# Shaping a helical minibinder against a phage protein

The starting design is a 63-residue minibinder that lays its first two helices along a helical stretch of its target, a phage protein. The second helix also reaches the target's C-terminal end, while the third makes light contact.

Target sequence: MTEFDPLTALTSRLLADDIIRRVDEYESTRRKLKGTGRIVPYISKQQALKELDITDNTLTNWEKHGLRRYKPNYKTSLVYYLIDDISKFIVLSD

Starting design: SDEDEEEEAEAVEILARANRRLLRRGVSKDLLILILRRFEKIDSNERNKRIAKRAIEVVKEMA

This is the structural model for those sequences.
């Protein structure tokens, strides 16, 4: 085994570390939004703003960039998001 | 070239070890593939794009 291939090995280690970091961030976000008692897989806009400590403008901008809304039934006027959609959006956008 | 292939294979193996460890931790294949596809999409280096593409295929085949 040769001892060294610096550029390719270094780049791959940095990428591996970034994958681990994004996975940890995804799990942390998912845990934060799911909490200990939430039974359903979705969260209201109001609660998402509170749990993520973000502004309405920030979340609106996420919607403009691909975060879709979730409608658990046709009668609700409230805005919801799937917890997994938010969690994935955060780690896939920079 | 054969040297380029060997270097890329080594890089893919580094990523495979990290991803296998994450899978054993319970992380889903779908999440790992999404992250790797993002890297493939945004990276401007063709070697890195090839490495990411190959890493995705390896993750798909993991048990």
């Amino acid at each position: 085994m040769t001892e060294f291939d610096p550029l390719t090995a270094l780049t791959s280690r940095l990428l591996a570390d970034d994958i681990i970091r994004r996975v940890d961030e995804y799990e942390s976000t998912r845990r934060k939004l799911k909490g200990t008692g939430r039974i359903v897989p979705y969260i209201s806009k109001q609660q998402a703003l509170k749990e993520l400590d973000i502004t309405d403008n920030t979340l609106t901008n996420w919607e403009k960039h691909g975060l879709r809304r979730y409608k658990p039934n046709y009668k609700t006027s409230l805005v919801y998001y799937l917890i997994d959609d938010i969690s994935k959006f955060i780690v896939l956008s920079d | 070239s054969d040297e380029d292939e060997e270097e890329e294979a080594e890089a893919v193996e580094i990523l495979a070890r990290a991803n296998r460890r994450l899978l054993r931790r319970g992380v889903s294949k779908d999440l790992l593939i999404l992250i790797l596809r993002r890297f493939e999409k945004i990276d401007s280096n063709e070697r890195n794009k090839r490495i990411a593409k190959r890493a995705i295929e390896v993750v798909k085949e993991m048990a």

All structures and binding effects here come from modeling and have not been tested experimentally. Each variant is compared with the template, the best design so far, which is initially the starting design.

## The hydrophobic face

What does L31F/I35V/F39Y do? Binder Leu31 rests on target Tyr26, Ile35 on target Ile19 and Arg22, and Phe39 on target Leu15, Asp18 and Ile19.

Prediction: It is expected to hurt badly, leaving no reliable binding mode. Reshaping three packing residues together may spoil the fit.

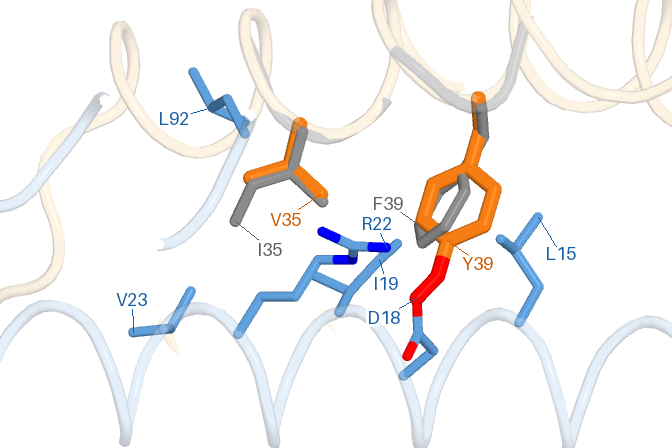
F39Y and I35V near target Leu15, Ile19 and Arg22, with old side chains gray, new ones orange and target residues blue. The close-ups each come from a single predicted structure, whose polar contacts are dashed; the discussion ignores those that don't recur across predictions.

How does E10H/A18L/V27L fare? Binder Glu10 lies near target Asp5, Ala18 grazes target Ala16, and Val27 meets target Val23.

Prediction: The changes are expected to hurt greatly, and placement becomes uncertain. The larger leucines might crowd the interface.

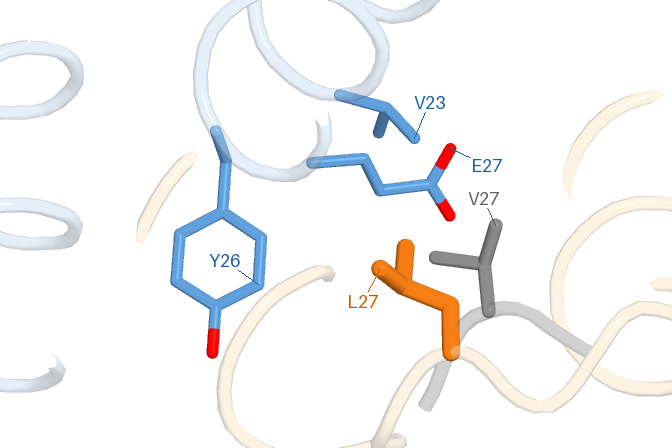
V27L beside target Val23, Tyr26 and Glu27.

What about E10R/L15M/L34K? Besides Glu10, this replaces binder Leu15, against target Leu15 and Ala16, and Leu34, against target Lys88 and Leu92.

Prediction: This is expected to hurt severely, with no convincing docking. Lysine at 34 may repel target Lys88.

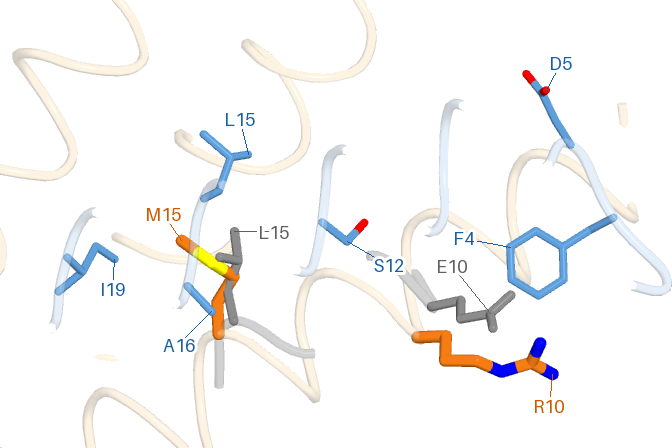
L15M and E10R near target Asp5, Leu15 and Ala16.

What follows from I14M/A18Y/L32R? Binder Ile14 lies against target Ala9 and Ser12, Ala18 brushes target Ala16, and Leu32 skims target Ile19 and Val23.

Prediction: The trio is expected to hurt heavily, and the complex is poorly defined. Tyrosine may be too bulky for alanine's space.

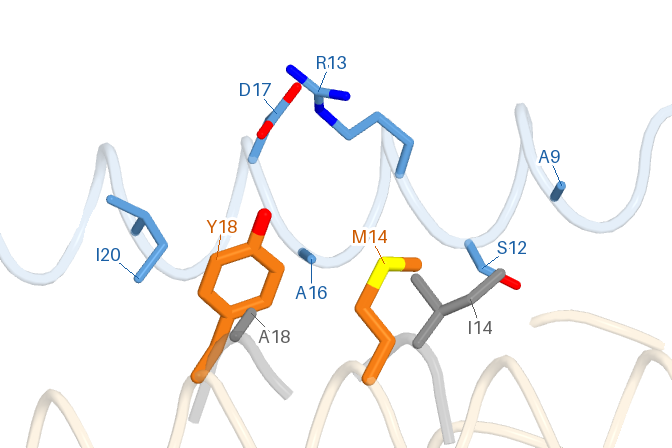
I14M and A18Y near target Ala9, Ser12 and Ala16.

## The polar rim and its neighbors

What happens with E7K/L32Y/N48H? Binder Glu7 presses against the similarly charged target Asp5, while Leu32 lightly touches target Ile19 and Val23, and Asn48 target Thr11.

Prediction: It is expected to make little difference, and the template stays. Binder Lys7 finds no lasting partner, Tyr32 meets target Ile19, and His48 grazes target Asp5. The binder shifts, its Arg21 pairing with target Asp17 as its Arg25 releases target Glu27, so gains and losses may cancel.

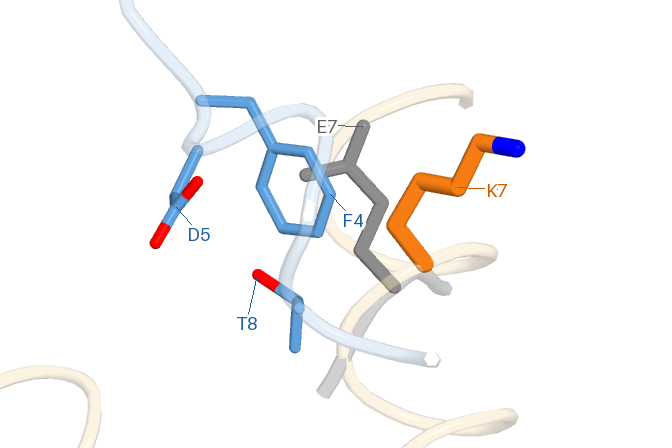
E7K beside target Phe4, Asp5 and Thr8.

Where does A11S/R25V/R38M lead? Binder Ala11 skims target Thr8 and Ser12, and Arg25 forms salt bridges with target Asp24 and Glu27. Binder Arg38 pairs with target Asp94 and hydrogen-bonds to the target's Leu92 backbone, but lies near target Arg22.

Prediction: It is expected to hurt badly, and no dependable arrangement emerges. Losing Arg25's salt bridges is a plausible cause.

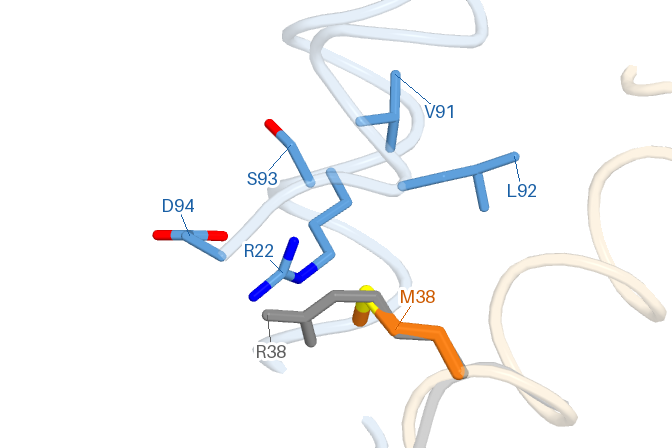
R38M near target Arg22, Leu92 and Asp94.

And E7D/R25L/L32M? This shortens the acid beside target Asp5, removes the arginine facing target Asp24 and Glu27, and alters the light contact with target Ile19.

Prediction: These mutations are expected to hurt greatly, leaving the orientation unresolved. Like valine, leucine cannot complement the two acids.

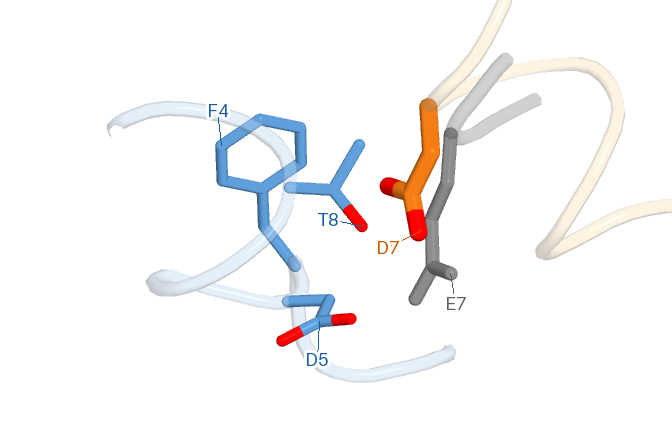
E7D beside target Phe4, Asp5 and Thr8.

How does A11M/I14E/L32H compare? Binder Ala11 and Ile14 both lie by target Ser12, and Leu32 sits at the edge of target Ile19 and Val23.

Prediction: It is expected to hurt severely, with no credible complex. Burying a charge where Ile14 packs could be costly.

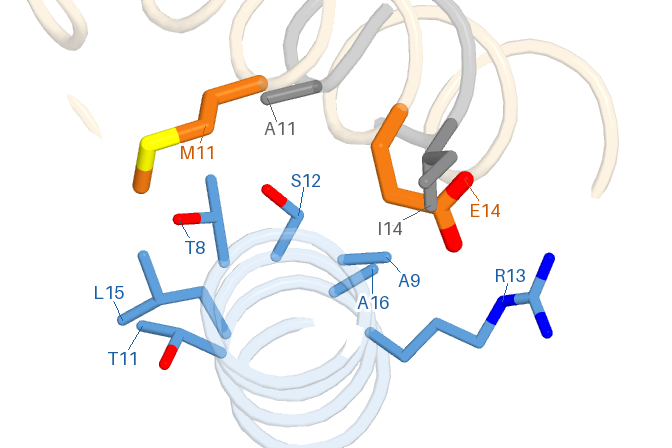
I14E and A11M near target Thr8, Ala9 and Ser12.

What comes of R25H/L36Q/R38K? Binder Arg25 and Arg38 both pair with target acids, and Leu36 covers target Ile19.

Prediction: The set is expected to hurt heavily, and docking is unreliable. Histidine is mostly uncharged, and polar glutamine probably suits target Ile19 poorly.

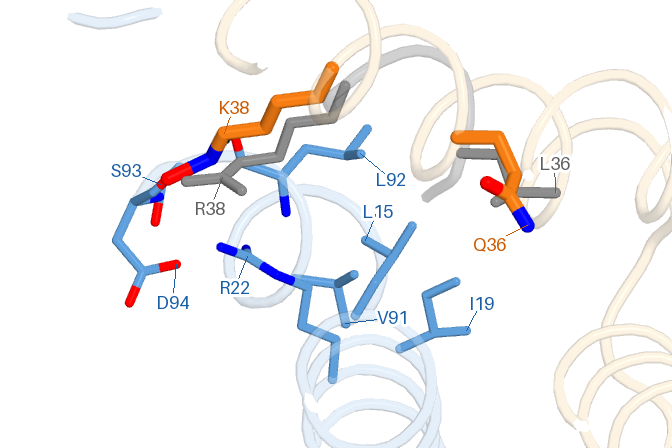
R38K and L36Q near target Ile19, Leu92 and Asp94.

## Helix 2 and the contacts flanking it

What does N19I/L34M/F39D bring? Binder Asn19 grazes target Ile19, Leu34 lies on target Lys88 and Leu92, and Phe39 covers target Leu15, Asp18 and Ile19.

Prediction: It is expected to hurt. The binder's new Ile19 makes no lasting contact, and Met34 keeps leucine's partners. Binder Asp39 gives up the ring's packing and faces target Asp18, a likely repulsion.

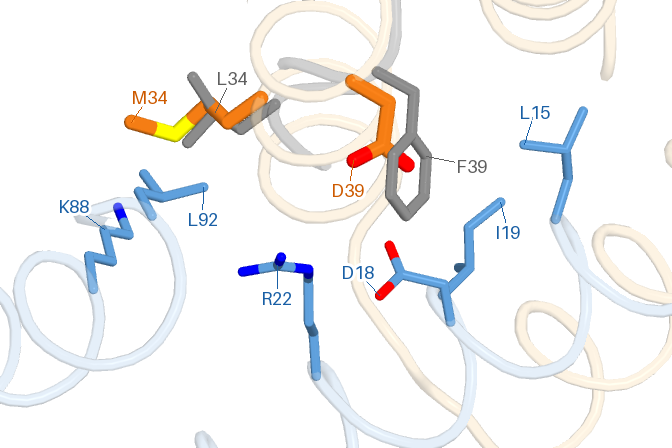
F39D and L34M near target Asp18, Lys88 and Leu92.

What about E10D/L32M/I35A? Binder Glu10 neighbors target Asp5, Leu32 skims target Ile19 and Val23, and Ile35 sits on target Ile19 and Arg22.

Prediction: This is expected to hurt badly, leaving the binder without a clear seat. Alanine, like valine earlier, may underfill position 35.

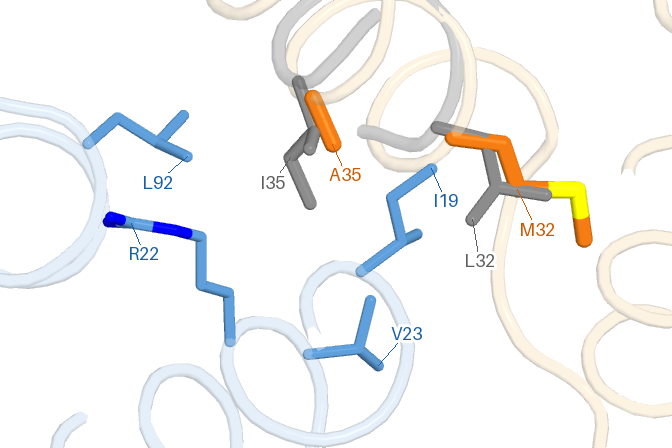
I35A and L32M near target Ile19, Arg22 and Val23.

How does E7N/L34Y/R47I turn out? Binder Glu7 touches target Asp5, Leu34 meets target Lys88 and Leu92, and Arg47 hydrogen-bonds to target Thr8.

Prediction: It is expected to hurt greatly, with no trustworthy placement. Isoleucine cannot supply Arg47's hydrogen bond, which may contribute.

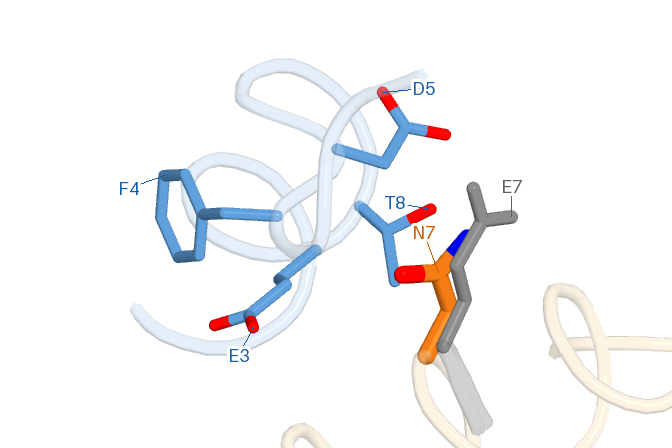
E7N beside target Phe4, Asp5 and Thr8.

What does A11G/R38F/F39R do? Binder Ala11 skims target Thr8 and Ser12, Arg38 sits among target Arg22, Leu92 and Asp94, and Phe39 lies over target Leu15, Asp18 and Ile19.

Prediction: The combination is expected to help and becomes the template. Binder Phe38 nestles against target Arg22, Leu92 and Ser93, while Gly11 only brushes target Ser12. Binder Arg39 keeps contact with target Leu15 and forms a salt bridge with target Asp18, though it lies near target Arg22. Exchanging ring and charge seems to suit both sites, but neither change is tested alone.

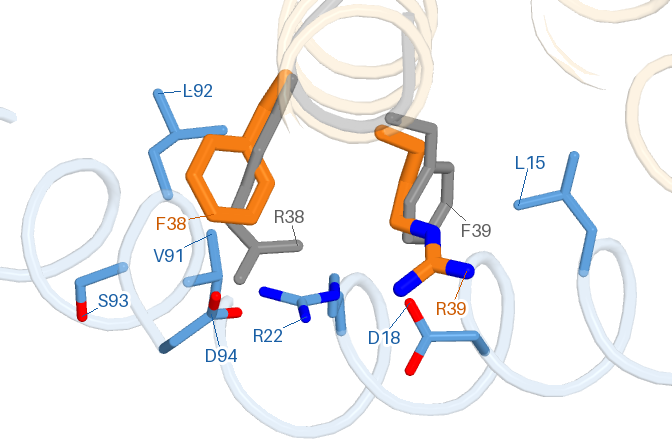
R38F and F39R near target Asp18, Arg22 and Leu92.

What happens with N19A/L34E/N48M? Binder Asn19 and Asn48 only graze target Ile19 and Thr11, respectively, while Leu34 rests on target Lys88 and Leu92.

Prediction: This is expected to help, and all three mutations join the template. Binder Glu34 forms a salt bridge with target Lys88, Met48 lies across target Thr11, Ser12 and Leu15, and Ala19 has no lasting partner. Binder Ile35 also reaches target Val23 and Leu92. Charge pairing and broader packing probably share the credit.

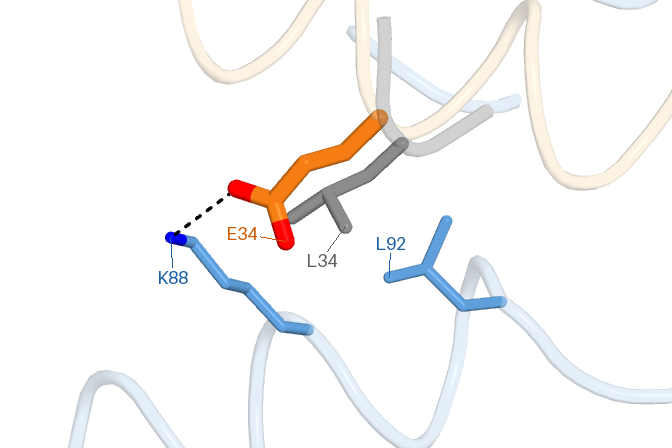
L34E beside target Lys88 and Leu92.

## Around target Arg22 and the C-terminal end

Where does L22F/F38T/R47E lead? Binder Leu22 covers target Ile20 and Val23, and Phe38 meets target Arg22 and Leu92 through Asp94. Binder Arg47 now bonds with both target Asp5 and Thr8.

Prediction: It is expected to hurt severely, and the binding mode becomes doubtful. Threonine offers less packing surface, and glutamate may repel target Asp5.

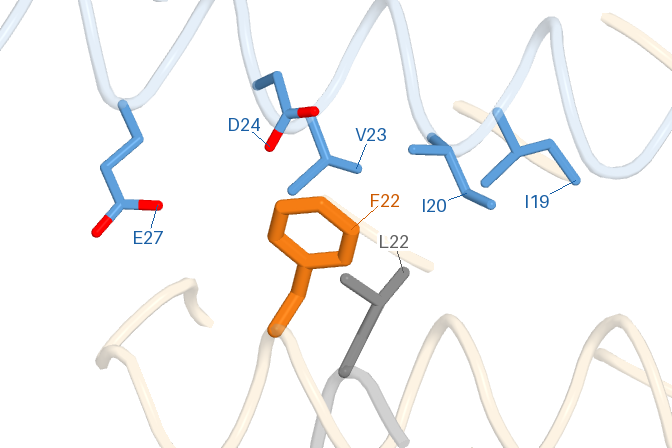
L22F near target Ile19, Ile20 and Val23.

How does E10D/L31W/E34M fare? Binder Glu10 brushes target Phe4 and Ala9, Leu31 rests on target Tyr26, and Glu34 pairs with target Lys88.

Prediction: The changes are expected to hurt. Binder Asp10 loses touch, Trp31 spreads onto target Lys88, Val91 and Leu92, and Met34 meets target Leu92 with no salt bridge. Binder Ile35 and Phe38 lose some packing, suggesting that the large ring displaces its neighbors.

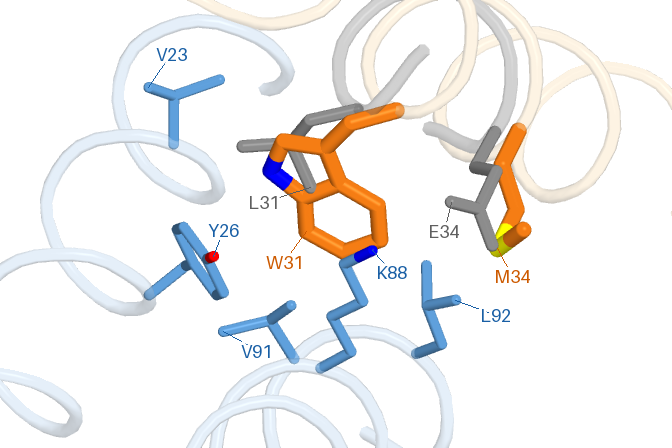
L31W and E34M near target Tyr26, Lys88 and Leu92.

And L31R/F38W/M48Y? Binder Leu31 touches target Tyr26, Phe38 lies between target Arg22 and Leu92, and Met48 spans target Thr11, Ser12 and Leu15.

Prediction: This is expected to hurt heavily, with no settled orientation. Three larger side chains may overfill the interface.

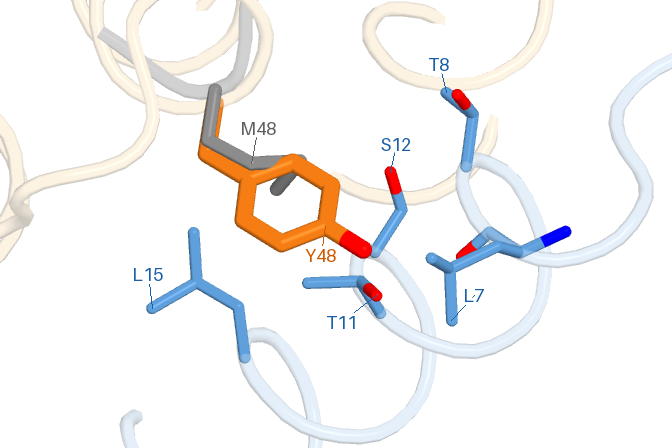
M48Y, overlaid on the template's pose, near target Thr11, Ser12 and Leu15.

What follows from F38G/R39Y/R47M? Binder Phe38 lies against target Arg22 and Leu92, while Arg39 pairs with target Asp18 and Arg47 with target Asp5.

Prediction: It is expected to hurt badly. Binder Tyr39 packs and hydrogen-bonds around target Leu15, Asp18 and Ile19, but Gly38 loses contact and Met47 only grazes target Thr8. Those gains apparently cannot replace the ring and the salt bridges, and glycine may also loosen the helix.

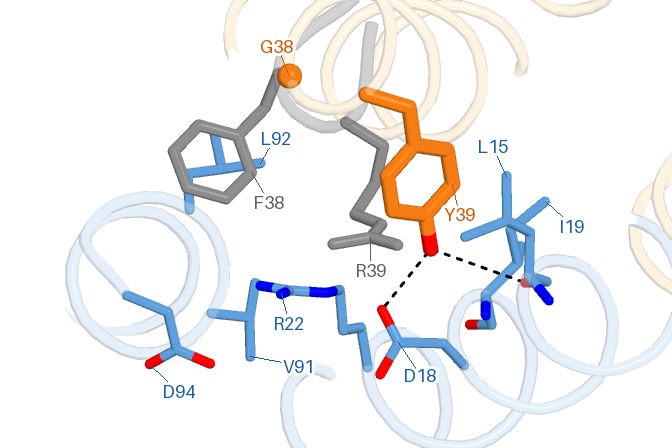
R39Y and F38G near target Asp18, Arg22 and Leu92.

What does L36V/F38Y/R39D bring? Binder Leu36 covers target Ile19, Phe38 meets target Arg22 and Leu92, and Arg39 pairs with target Asp18.

Prediction: It is expected to hurt. Binder Val36 still reaches target Ile19, and Tyr38 keeps most of the ring's packing while hydrogen-bonding to the target's Asp94 backbone. Binder Asp39 pairs with target Arg22 but again faces target Asp18, the likeliest drawback.

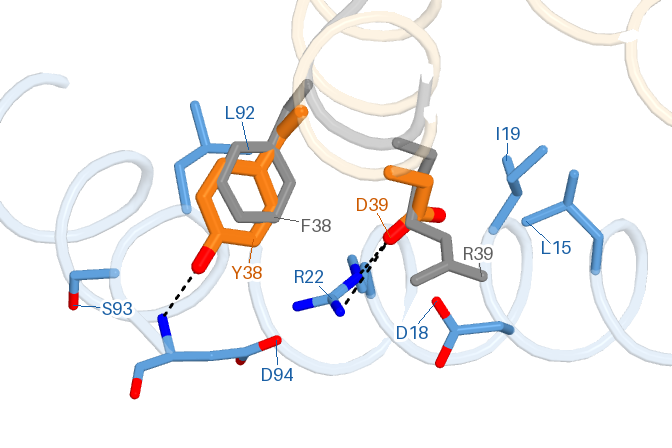
L36V/F38Y/R39D is shown at F38Y and R39D, near target Asp18, Arg22 and Asp94.

## What the target wants

The best design carries A11G/N19A/L34E/R38F/F39R/N48M and is predicted to bind far better than the start, with a well-defined interface.

Final design: SDEDEEEEAEGVEILARAARRLLRRGVSKDLLIEILRFREKIDSNERMKRIAKRAIEVVKEMA

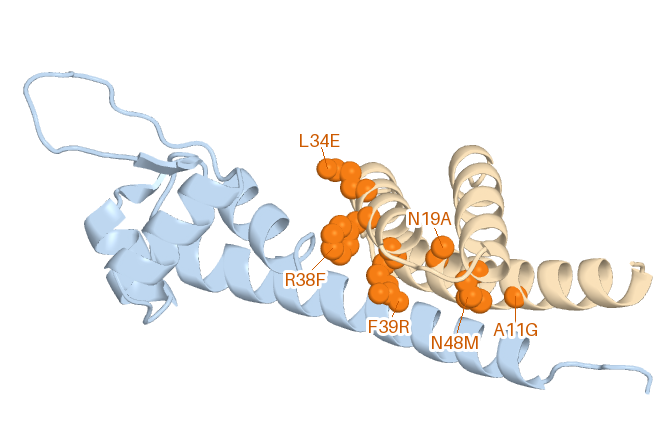
The whole final complex, with the target pale blue, the binder pale orange and the changed side chains as orange spheres.

Because mutations come in groups, individual preferences are inferences. The predictions favor keeping binder Ile14, Leu15, Leu22, Val27, Leu31, Ile35 and Leu36 as a hydrophobic face along the target helix, from Ala9 to Tyr26. They add phenylalanine at binder position 38, between target Arg22 and Leu92, and methionine at 48, over target Thr11, Ser12 and Leu15.

Around this core they favor complementary charges: binder Arg25 for target Asp24 and Glu27, Glu34 for target Lys88, Arg39 for target Asp18, and Arg47 for target Asp5. They disfavor an acid at binder position 39, removing the arginine at 25 or 47, shrinking 35 or 38, and adding bulk at 18 or 31.